# Editing a nanobody against a PDZ domain-containing protein

The target is a PDZ domain-containing protein from Rhabditida.

Target sequence: MNPCPRLCNLEKSQPTDEFGYNMQEEKGLGHFIGTVDFGGIGFRAGLALGQRIVGVNGELIHPNTANTKVISLIKQDPLKIQLLVASEEVDRWFKQNKAEYSFDHAIVIRYPTLERTPVALKRRHHHHPALAVGANSVHS

Starting nanobody, numbered sequentially along its chain: QVQLVESGGGLVQAGGSLRLSCAASGFIFSSYTMAWYRQAPGKEREWVAAINVFGDIKKYADSVKGRFTISRDNAKNTVYLQMNSLKPEDTAVYYCYVKLEEDYWGQGTQVTVSA

Structure prediction before any mutation:
């Protein structure tokens, strides 16, 4: 019964759309999902606050992967990103068991477009998605 | 301080070609995707083309695919739009676009294609 990361496929229709998440680098610890706009592209693809980014566009991302490398992968396609993400609990299990992440062993979760959703579930997100250093989908 | 300045627009007969340029300043150009939009009189602004930071992945609206080519020169902080086989329907103001934390637009350059 091994925990699995999530494989999240994000796609915009045009450059002015927003993926609806930001990324934060914690040096030596890796890259993490920050805020996620409720009902946005990232949210519907399964992104959540505090997930570590463990893969981008088919390449694994380790805690010591250079920030410039992660940014270059994220900016590879102006309209698409594929993110492999792990919750804190999943990442703890992988560290403790010395297991390796794989794009072939991941859960794909997609929530429907949120319509008539109770306001109480909506988070306060009117900030622009901001990564520590131009690393997010904002540039596409 | 972000500036996008388009040039190269003008009047051209149907079937002709134009090359638009957009000179960018006030941000690290090589770190951002760039795009072209256009707006015809009485219509909403519409996306035309986009190009990744490396210049090797390019996306186009269906209406211009095969006729328009987007490119960039990161050493000159400039993005281009080569427009071939122009049609009267391509008549519009063309805008350069970049998204940082906010959307930034140039002032636009007029392209007019006569029958």
């Amino acid at each position: 019964m091994n925990p699995c990361p999530r494989l999240c496929n994000l796609e915009k229709s045009q450059p002015t759309d927003e993926f609806g998440y930001n990324m934060q680098e914690e040096k030596g610890l890796g890259h993490f999902i920050g805020t996620v706009d409720f009902g946005g592209i990232g949210f519907r693809a399964g992104l959540a606050l505090g997930q570590r980014i463990v893969g981008v566009n088919g390449e694994l991302i380790h805690p010591n992967t250079a920030n410039t490398k992660v940014i270059s992968l994220i900016k590879q396609d102006p309209l698409k990103i594929q993110l492999l993400v792990a919750s804190e609990e999943v990442d703890r299990w992988f560290k403790q068991n010395k297991a390796e992440y794989s794009f072939d062993h991941a859960i794909v979760i997609r929530y429907p477009t949120l319509e008539r959703t109770p306001v109480a579930l909506k988070r306060r997100h009117h900030h622009h998605p901001a990564l520590a250093v131009g690393a997010n989908s904002v540039h596409s | 301080q972000v500036q996008l300045v388009e040039s190269g627009g003008g009047l051209v007969q149907a079937g002709g070609s134009l090359r638009l340029s957009c000179a960018a300043s006030g941000f690290i150009f090589s770190s951002y995707t760039m795009a072209w939009y256009r707006q015809a009189p009485g219509k909403e602004r519409e996306w035309v083309a986009a190009i990744n930071v490396f210049g090797d992945i390019k996306k186009y609206a269906d209406s211009v695919k095969g006729r328009f080519t987007i490119s960039r020169d990161n050493a000159k902080n400039t993005v281009y739009l080569q427009m071939n086989s122009l049609k009267p329907e391509d008549t519009a103001v063309y805008y350069c676009y970049v998204k940082l934390e906010e959307d930034y637009w140039g002032q636009g350059t007029q392209v007019t294609v006569s029958a």

All structures and binding outcomes here are computed predictions, not laboratory measurements.

## Side chains of CDR2 and CDR3

Q: Does serine in place of the binder's Tyr97, in CDR3, leave binding intact?

A: No, it severely impairs predicted binding. The tyrosine rests against target Pro15 and Thr16, whereas the mutant cannot be placed on the target with confidence. Serine keeps a hydroxyl but lacks the ring, whose broad face probably suits the proline.

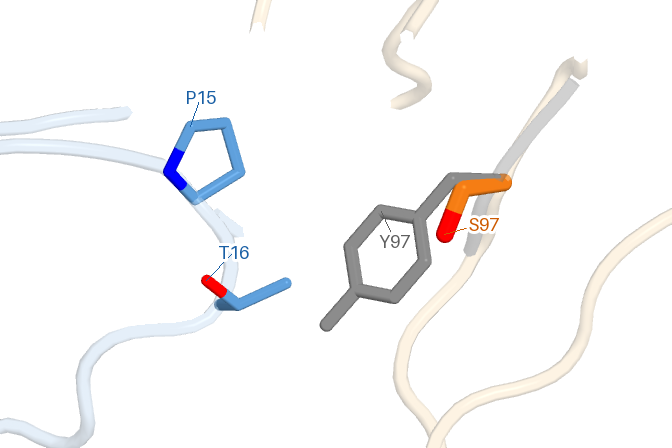
Serine in place of Tyr97, overlaid on the earlier pose, with the old side chain gray, the new one orange, and target Pro15 and Thr16 blue. Throughout, dashed lines are the polar contacts of just the one model drawn; the text goes by what most predictions agree on, which may be fewer bonds.

Q: Is tryptophan in place of the binder's Asn52, in CDR2, positive, negative or null for affinity?

A: Strongly negative, by prediction. Asparagine lies against target Gln76 and hydrogen bonds to its backbone. The mutant has no reliable pose, plausibly because a bulky indole cannot fit where the small amide makes that bond.

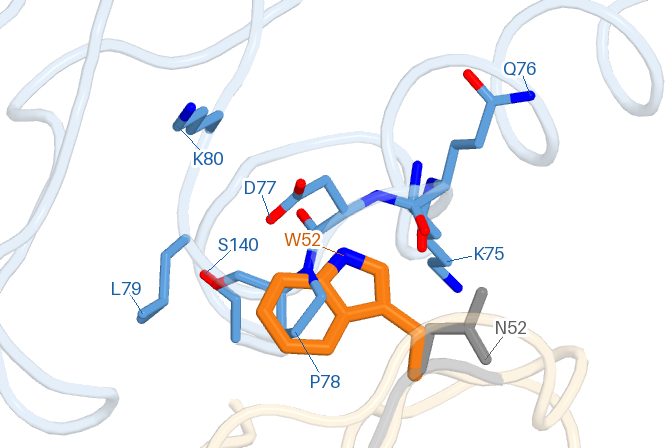
Tryptophan in place of Asn52, overlaid on the earlier pose beside target Lys75 through Lys80.

Q: Does asparagine in place of the binder's Phe54, in CDR2, weaken or strengthen binding?

A: It weakens predicted binding. The phenyl ring leans on target Ser72, and without it the binder's placement becomes uncertain. A smaller, polar side chain may cover that surface less well.

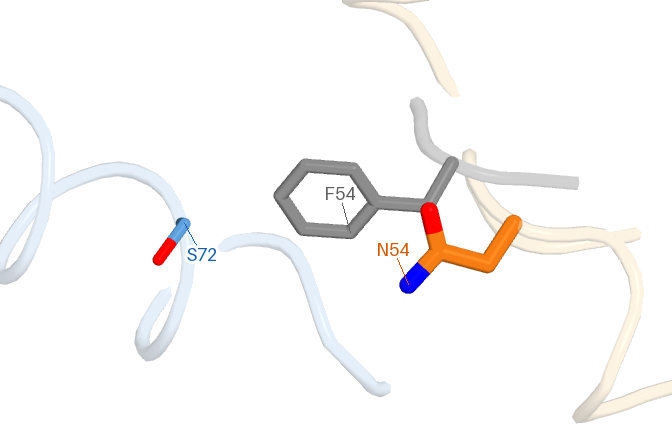
Asparagine in place of Phe54, with target Ser72.

Q: What is the verdict on isoleucine in place of the binder's Lys99, in CDR3?

A: It is predicted to be highly detrimental. Lysine lies against target Glu18 and forms a salt bridge with it. Isoleucine has no charge to offer the carboxylate, which may be why no convincing complex emerges.

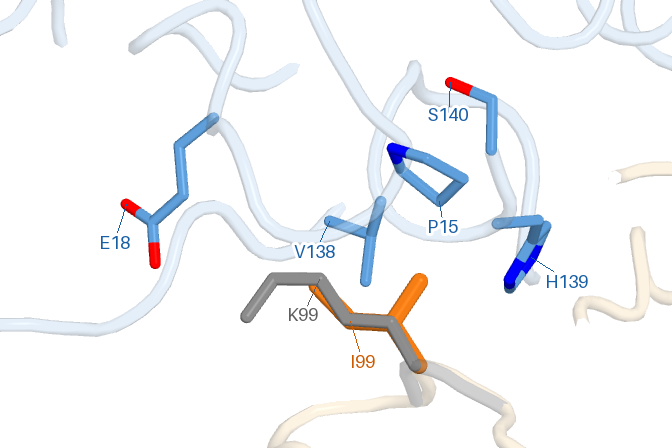
Isoleucine in place of Lys99, overlaid on the earlier pose near target Pro15 and Glu18.

## Around the target's Pro15, Lys75 and Pro78

Q: With isoleucine in place of Thr33 in the binder's CDR1, and valine in place of Ile57 in its CDR2, is binding stronger or weaker?

A: Stronger, as modelled, and this mutant becomes the baseline. Ile33 keeps threonine's contact with target Pro78 and also reaches Lys75. Val57 still meets target Asp77 and Pro78 but gives up Gln76. Extra nonpolar surface at position 33 could help, but the edits arrive together, so neither can take the credit.

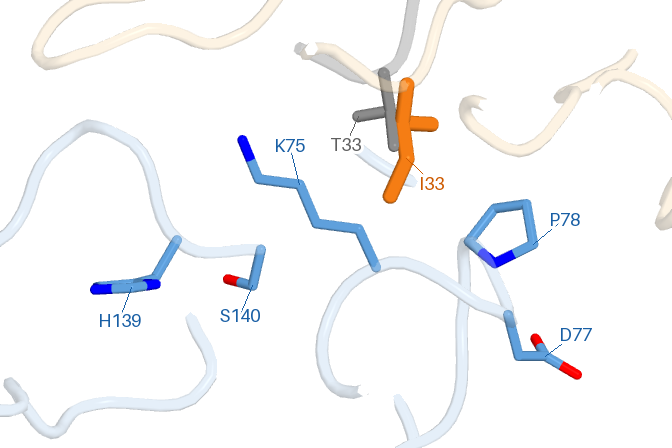
Isoleucine in place of Thr33, with target Lys75, Asp77 and Pro78.

Q: Does aspartate in place of the binder's Tyr97 leave binding intact?

A: No, computed binding falls far below the baseline. Tyrosine's packing against target Pro15 and Thr16 gives way to an uncertain pose. Like serine, aspartate is probably too short to cover these residues, and burying its charge may cost more still.

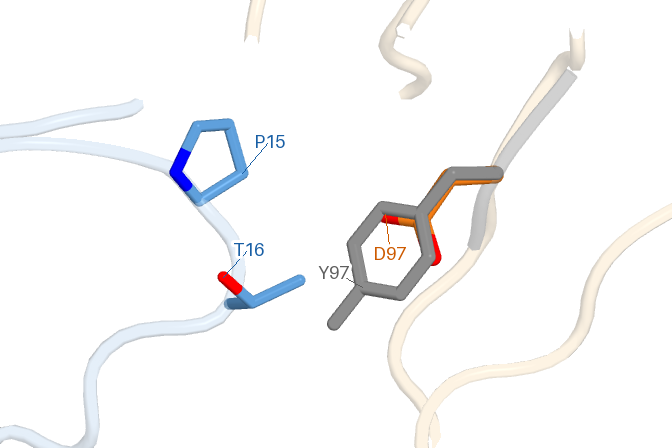
Aspartate in place of Tyr97, overlaid on the earlier pose beside target Pro15 and Thr16.

Q: How does glutamate in place of the binder's Tyr32, in CDR1, rate for affinity: positive, negative or null?

A: Strongly positive, by prediction, and the edit joins the baseline. Tyrosine only grazes target Lys75, while glutamate forms a salt bridge with it. Elsewhere, binder Lys99 gains contact with target Thr16. Turning a marginal contact into a charge pair is the likeliest source of the gain.

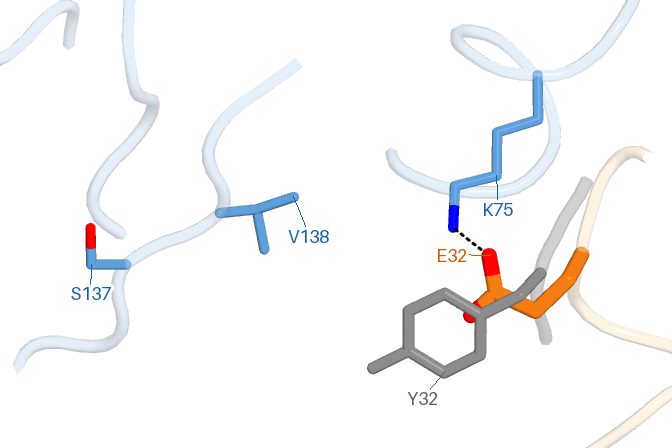
Glutamate in place of Tyr32, with target Lys75, Ser137 and Val138.

## Along CDR2

Q: Does glutamine in place of the binder's Val57 weaken or strengthen binding?

A: It weakens modelled binding, so valine stays. Valine sits against target Asp77 and Pro78, whereas glutamine merely brushes those two and Gln76. Binder Phe54 regains contact with target Ser72, evidently without compensating. A compact, branched side chain seems to fit here better than a flexible polar one.

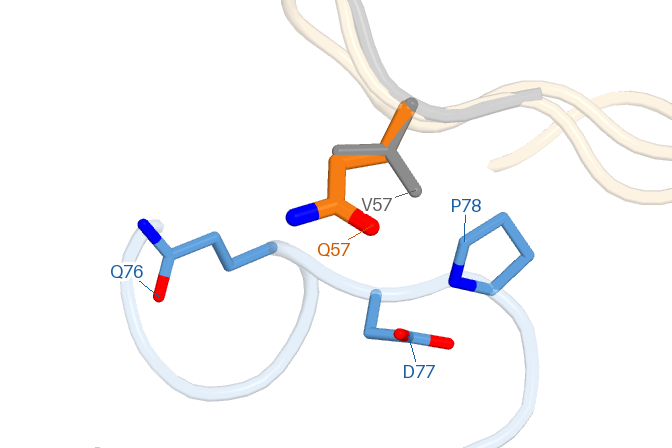
Glutamine in place of Val57, with target Gln76, Asp77 and Pro78.

Q: What is the verdict on glycine in place of the binder's Ala50?

A: Very detrimental, the prediction says. Alanine nestles against target Pro78, and removing its methyl group leaves no dependable pose. Glycine may open a gap beside the proline, loosen the binder's backbone, or both.

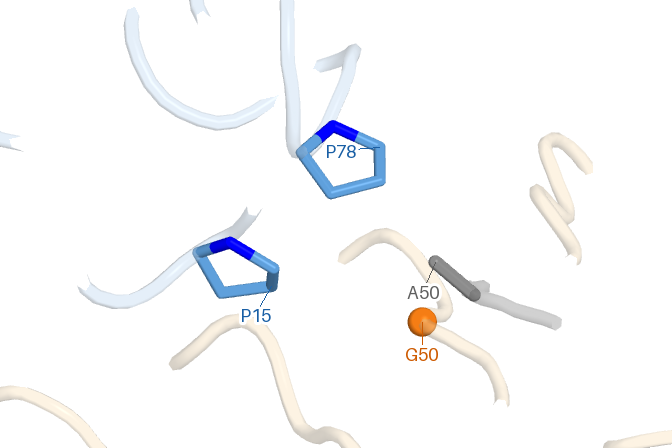
Glycine in place of Ala50, with target Pro15 and Pro78.

Q: Which word fits binding with proline in place of the binder's Lys58: stronger or weaker?

A: Stronger, as computed, and the edit is carried forward. Neither residue makes a lasting contact with the target, so the contacts do not explain the gain. Proline might steady the backbone between binder Val57 and Lys59, which both touch the target.

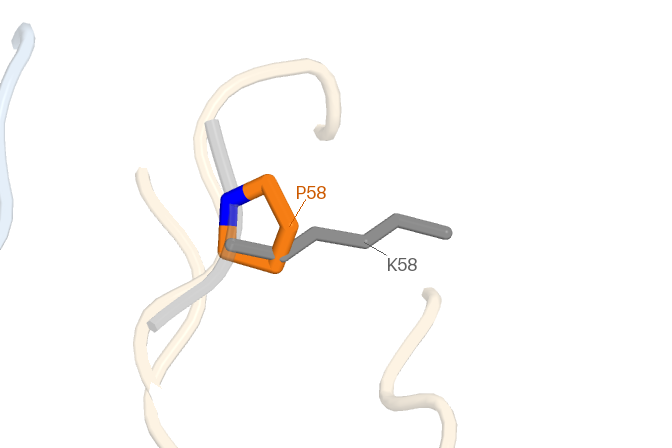
Proline in place of Lys58, with no target residue near enough to draw.

Q: Does phenylalanine in place of the binder's Asn52 leave binding intact?

A: No, it is expected to impair binding greatly. In the baseline, asparagine touches target Gln76 and Pro78 and hydrogen bonds to the Gln76 backbone. A phenyl ring cannot make that bond, and the mutant's pose is unresolved. Together with the tryptophan result, this suggests a need for something small and polar.

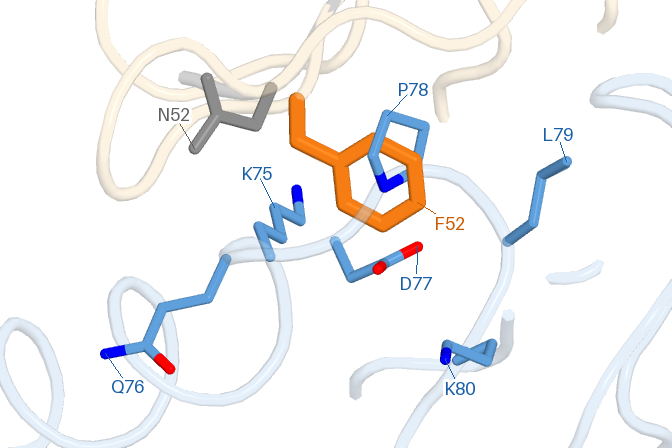
Phenylalanine in place of Asn52, overlaid on the earlier pose beside target Lys75 through Lys80.

Q: Is phenylalanine in place of the binder's Ala50 positive, negative or null for affinity?

A: Strongly negative, as modelled. Alanine fits against target Pro78, but the mutant finds no credible pose, probably because the ring crowds that spot. Since glycine also fares badly, the space appears to be about the size of a methyl group.

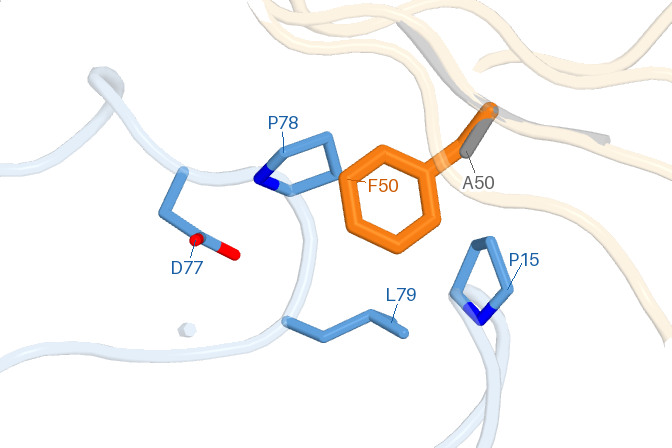
Phenylalanine in place of Ala50, overlaid on the earlier pose near target Pro15, Asp77, Pro78 and Leu79.

## Across the three CDR loops

Q: Does aspartate in place of the binder's Ser31, in CDR1, weaken or strengthen binding?

A: Neither; predicted binding is about steady, and the baseline keeps serine. Both residues make a backbone hydrogen bond to target Lys75, which may be why the side chain matters little. Binder Val57 loses contact with target Asp77 at no evident cost.

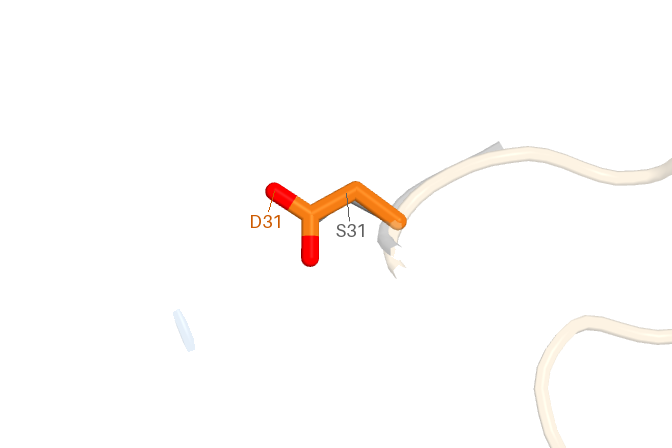
Aspartate in place of Ser31, with no target residue near enough to draw.

Q: What is the verdict on asparagine in place of the binder's Glu102, in CDR3?

A: Neutral, by prediction, and the edit is not kept. Neither side chain engages the target consistently, so removing the charge probably disturbs little at the interface.

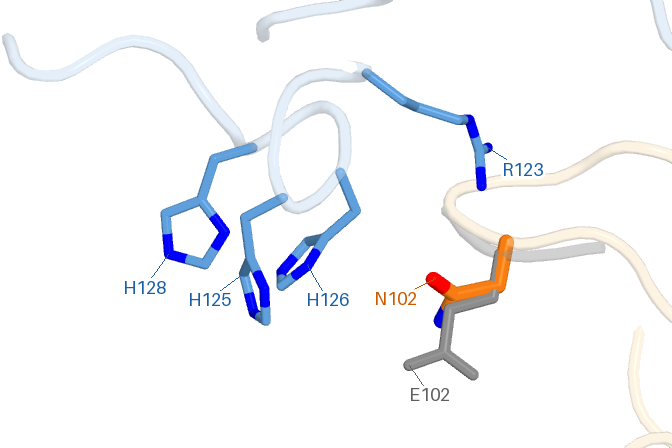
Asparagine in place of Glu102, with target Arg123, His125, His126 and His128.

Q: Is binding stronger or weaker with proline in place of the binder's Val53, in CDR2?

A: It is predicted to be stronger, and the edit enters the baseline. Proline rests against target Lys75 just as valine does, so the contacts offer no explanation. Its ring may hold the loop in a shape suited to binding.

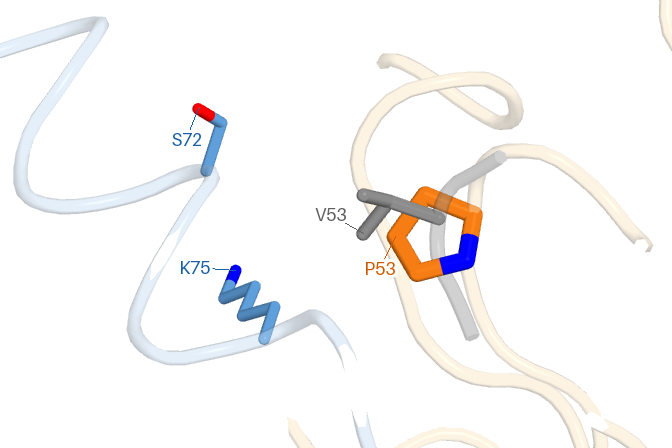
Proline in place of Val53, with target Ser72 and Lys75.

Q: Does arginine in place of the binder's Tyr97 leave binding intact?

A: No, it impairs computed binding, and tyrosine stays. Arginine keeps the contact with target Thr16 but loses Pro15. The binder's Ala35 and Tyr37 also lose touch with that proline, and Tyr37 drops its hydrogen bond to target Gln14. A long side chain seems to replace only part of what the ring provides.

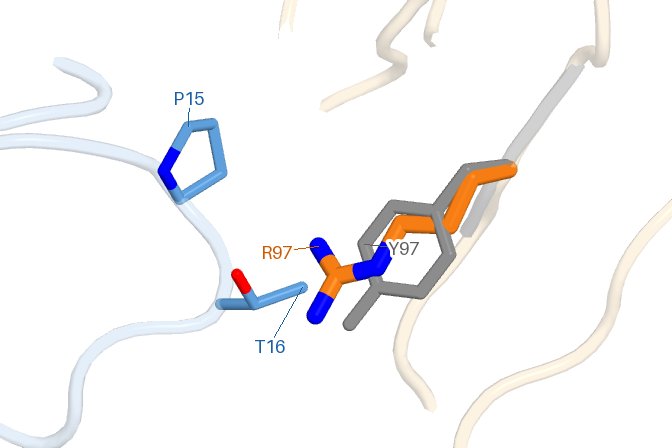
Arginine in place of Tyr97, with the earlier binder overlaid on the new pose beside target Pro15 and Thr16.

## The whole interface

The best design carries glutamate in place of Tyr32, isoleucine in place of Thr33, proline in place of Val53, valine in place of Ile57 and proline in place of Lys58. Its interface is modelled with confidence, and its predicted binding is far better than that of the starting nanobody.

Final sequence: QVQLVESGGGLVQAGGSLRLSCAASGFIFSSEIMAWYRQAPGKEREWVAAINPFGDVPKYADSVKGRFTISRDNAKNTVYLQMNSLKPEDTAVYYCYVKLEEDYWGQGTQVTVSA

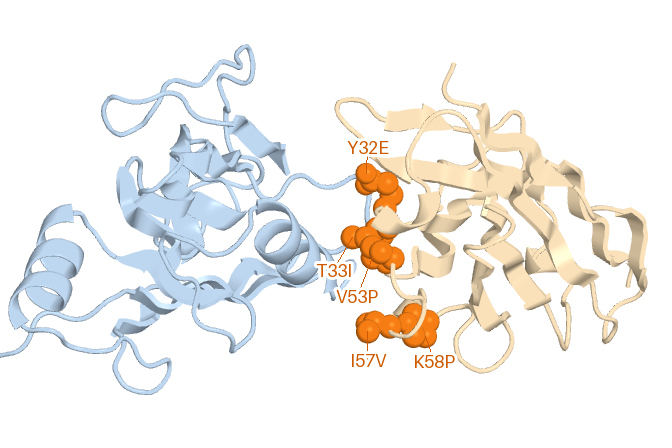
The final complex, with the target pale blue, the binder pale orange, and side chains that differ from the start as orange spheres.

The predictions favor a binder that grips two stretches of the target, each containing a proline. Against target Gln14 through Glu18, they favor the binder's aromatic Tyr97 over Pro15 and Thr16, and its positive Lys99 paired with Glu18. Binder Ala35, Tyr37, Trp47 and Trp105 also contact this stretch, though no edit tests them.

Against target Lys75 through Leu79, they favor a negative charge at binder position 32 to meet Lys75, alanine at 50 beside Pro78, and asparagine at 52 to bond with the Gln76 backbone. The nonpolar binder pair Ile33 and Val57 does well here, and the untested Lys59 forms a salt bridge with target Asp77. Prolines at binder positions 53 and 58 help, possibly by stiffening CDR2.

The predictions argue against serine, aspartate or arginine at binder position 97, isoleucine's loss of charge at 99, aromatic bulk at 52, glycine or a large ring at 50, and glutamine at 57. They also prefer phenylalanine to asparagine at 54, although it is not among the final design's steady contacts. Positions 31 and 102 each tolerate the one edit tried, without gain.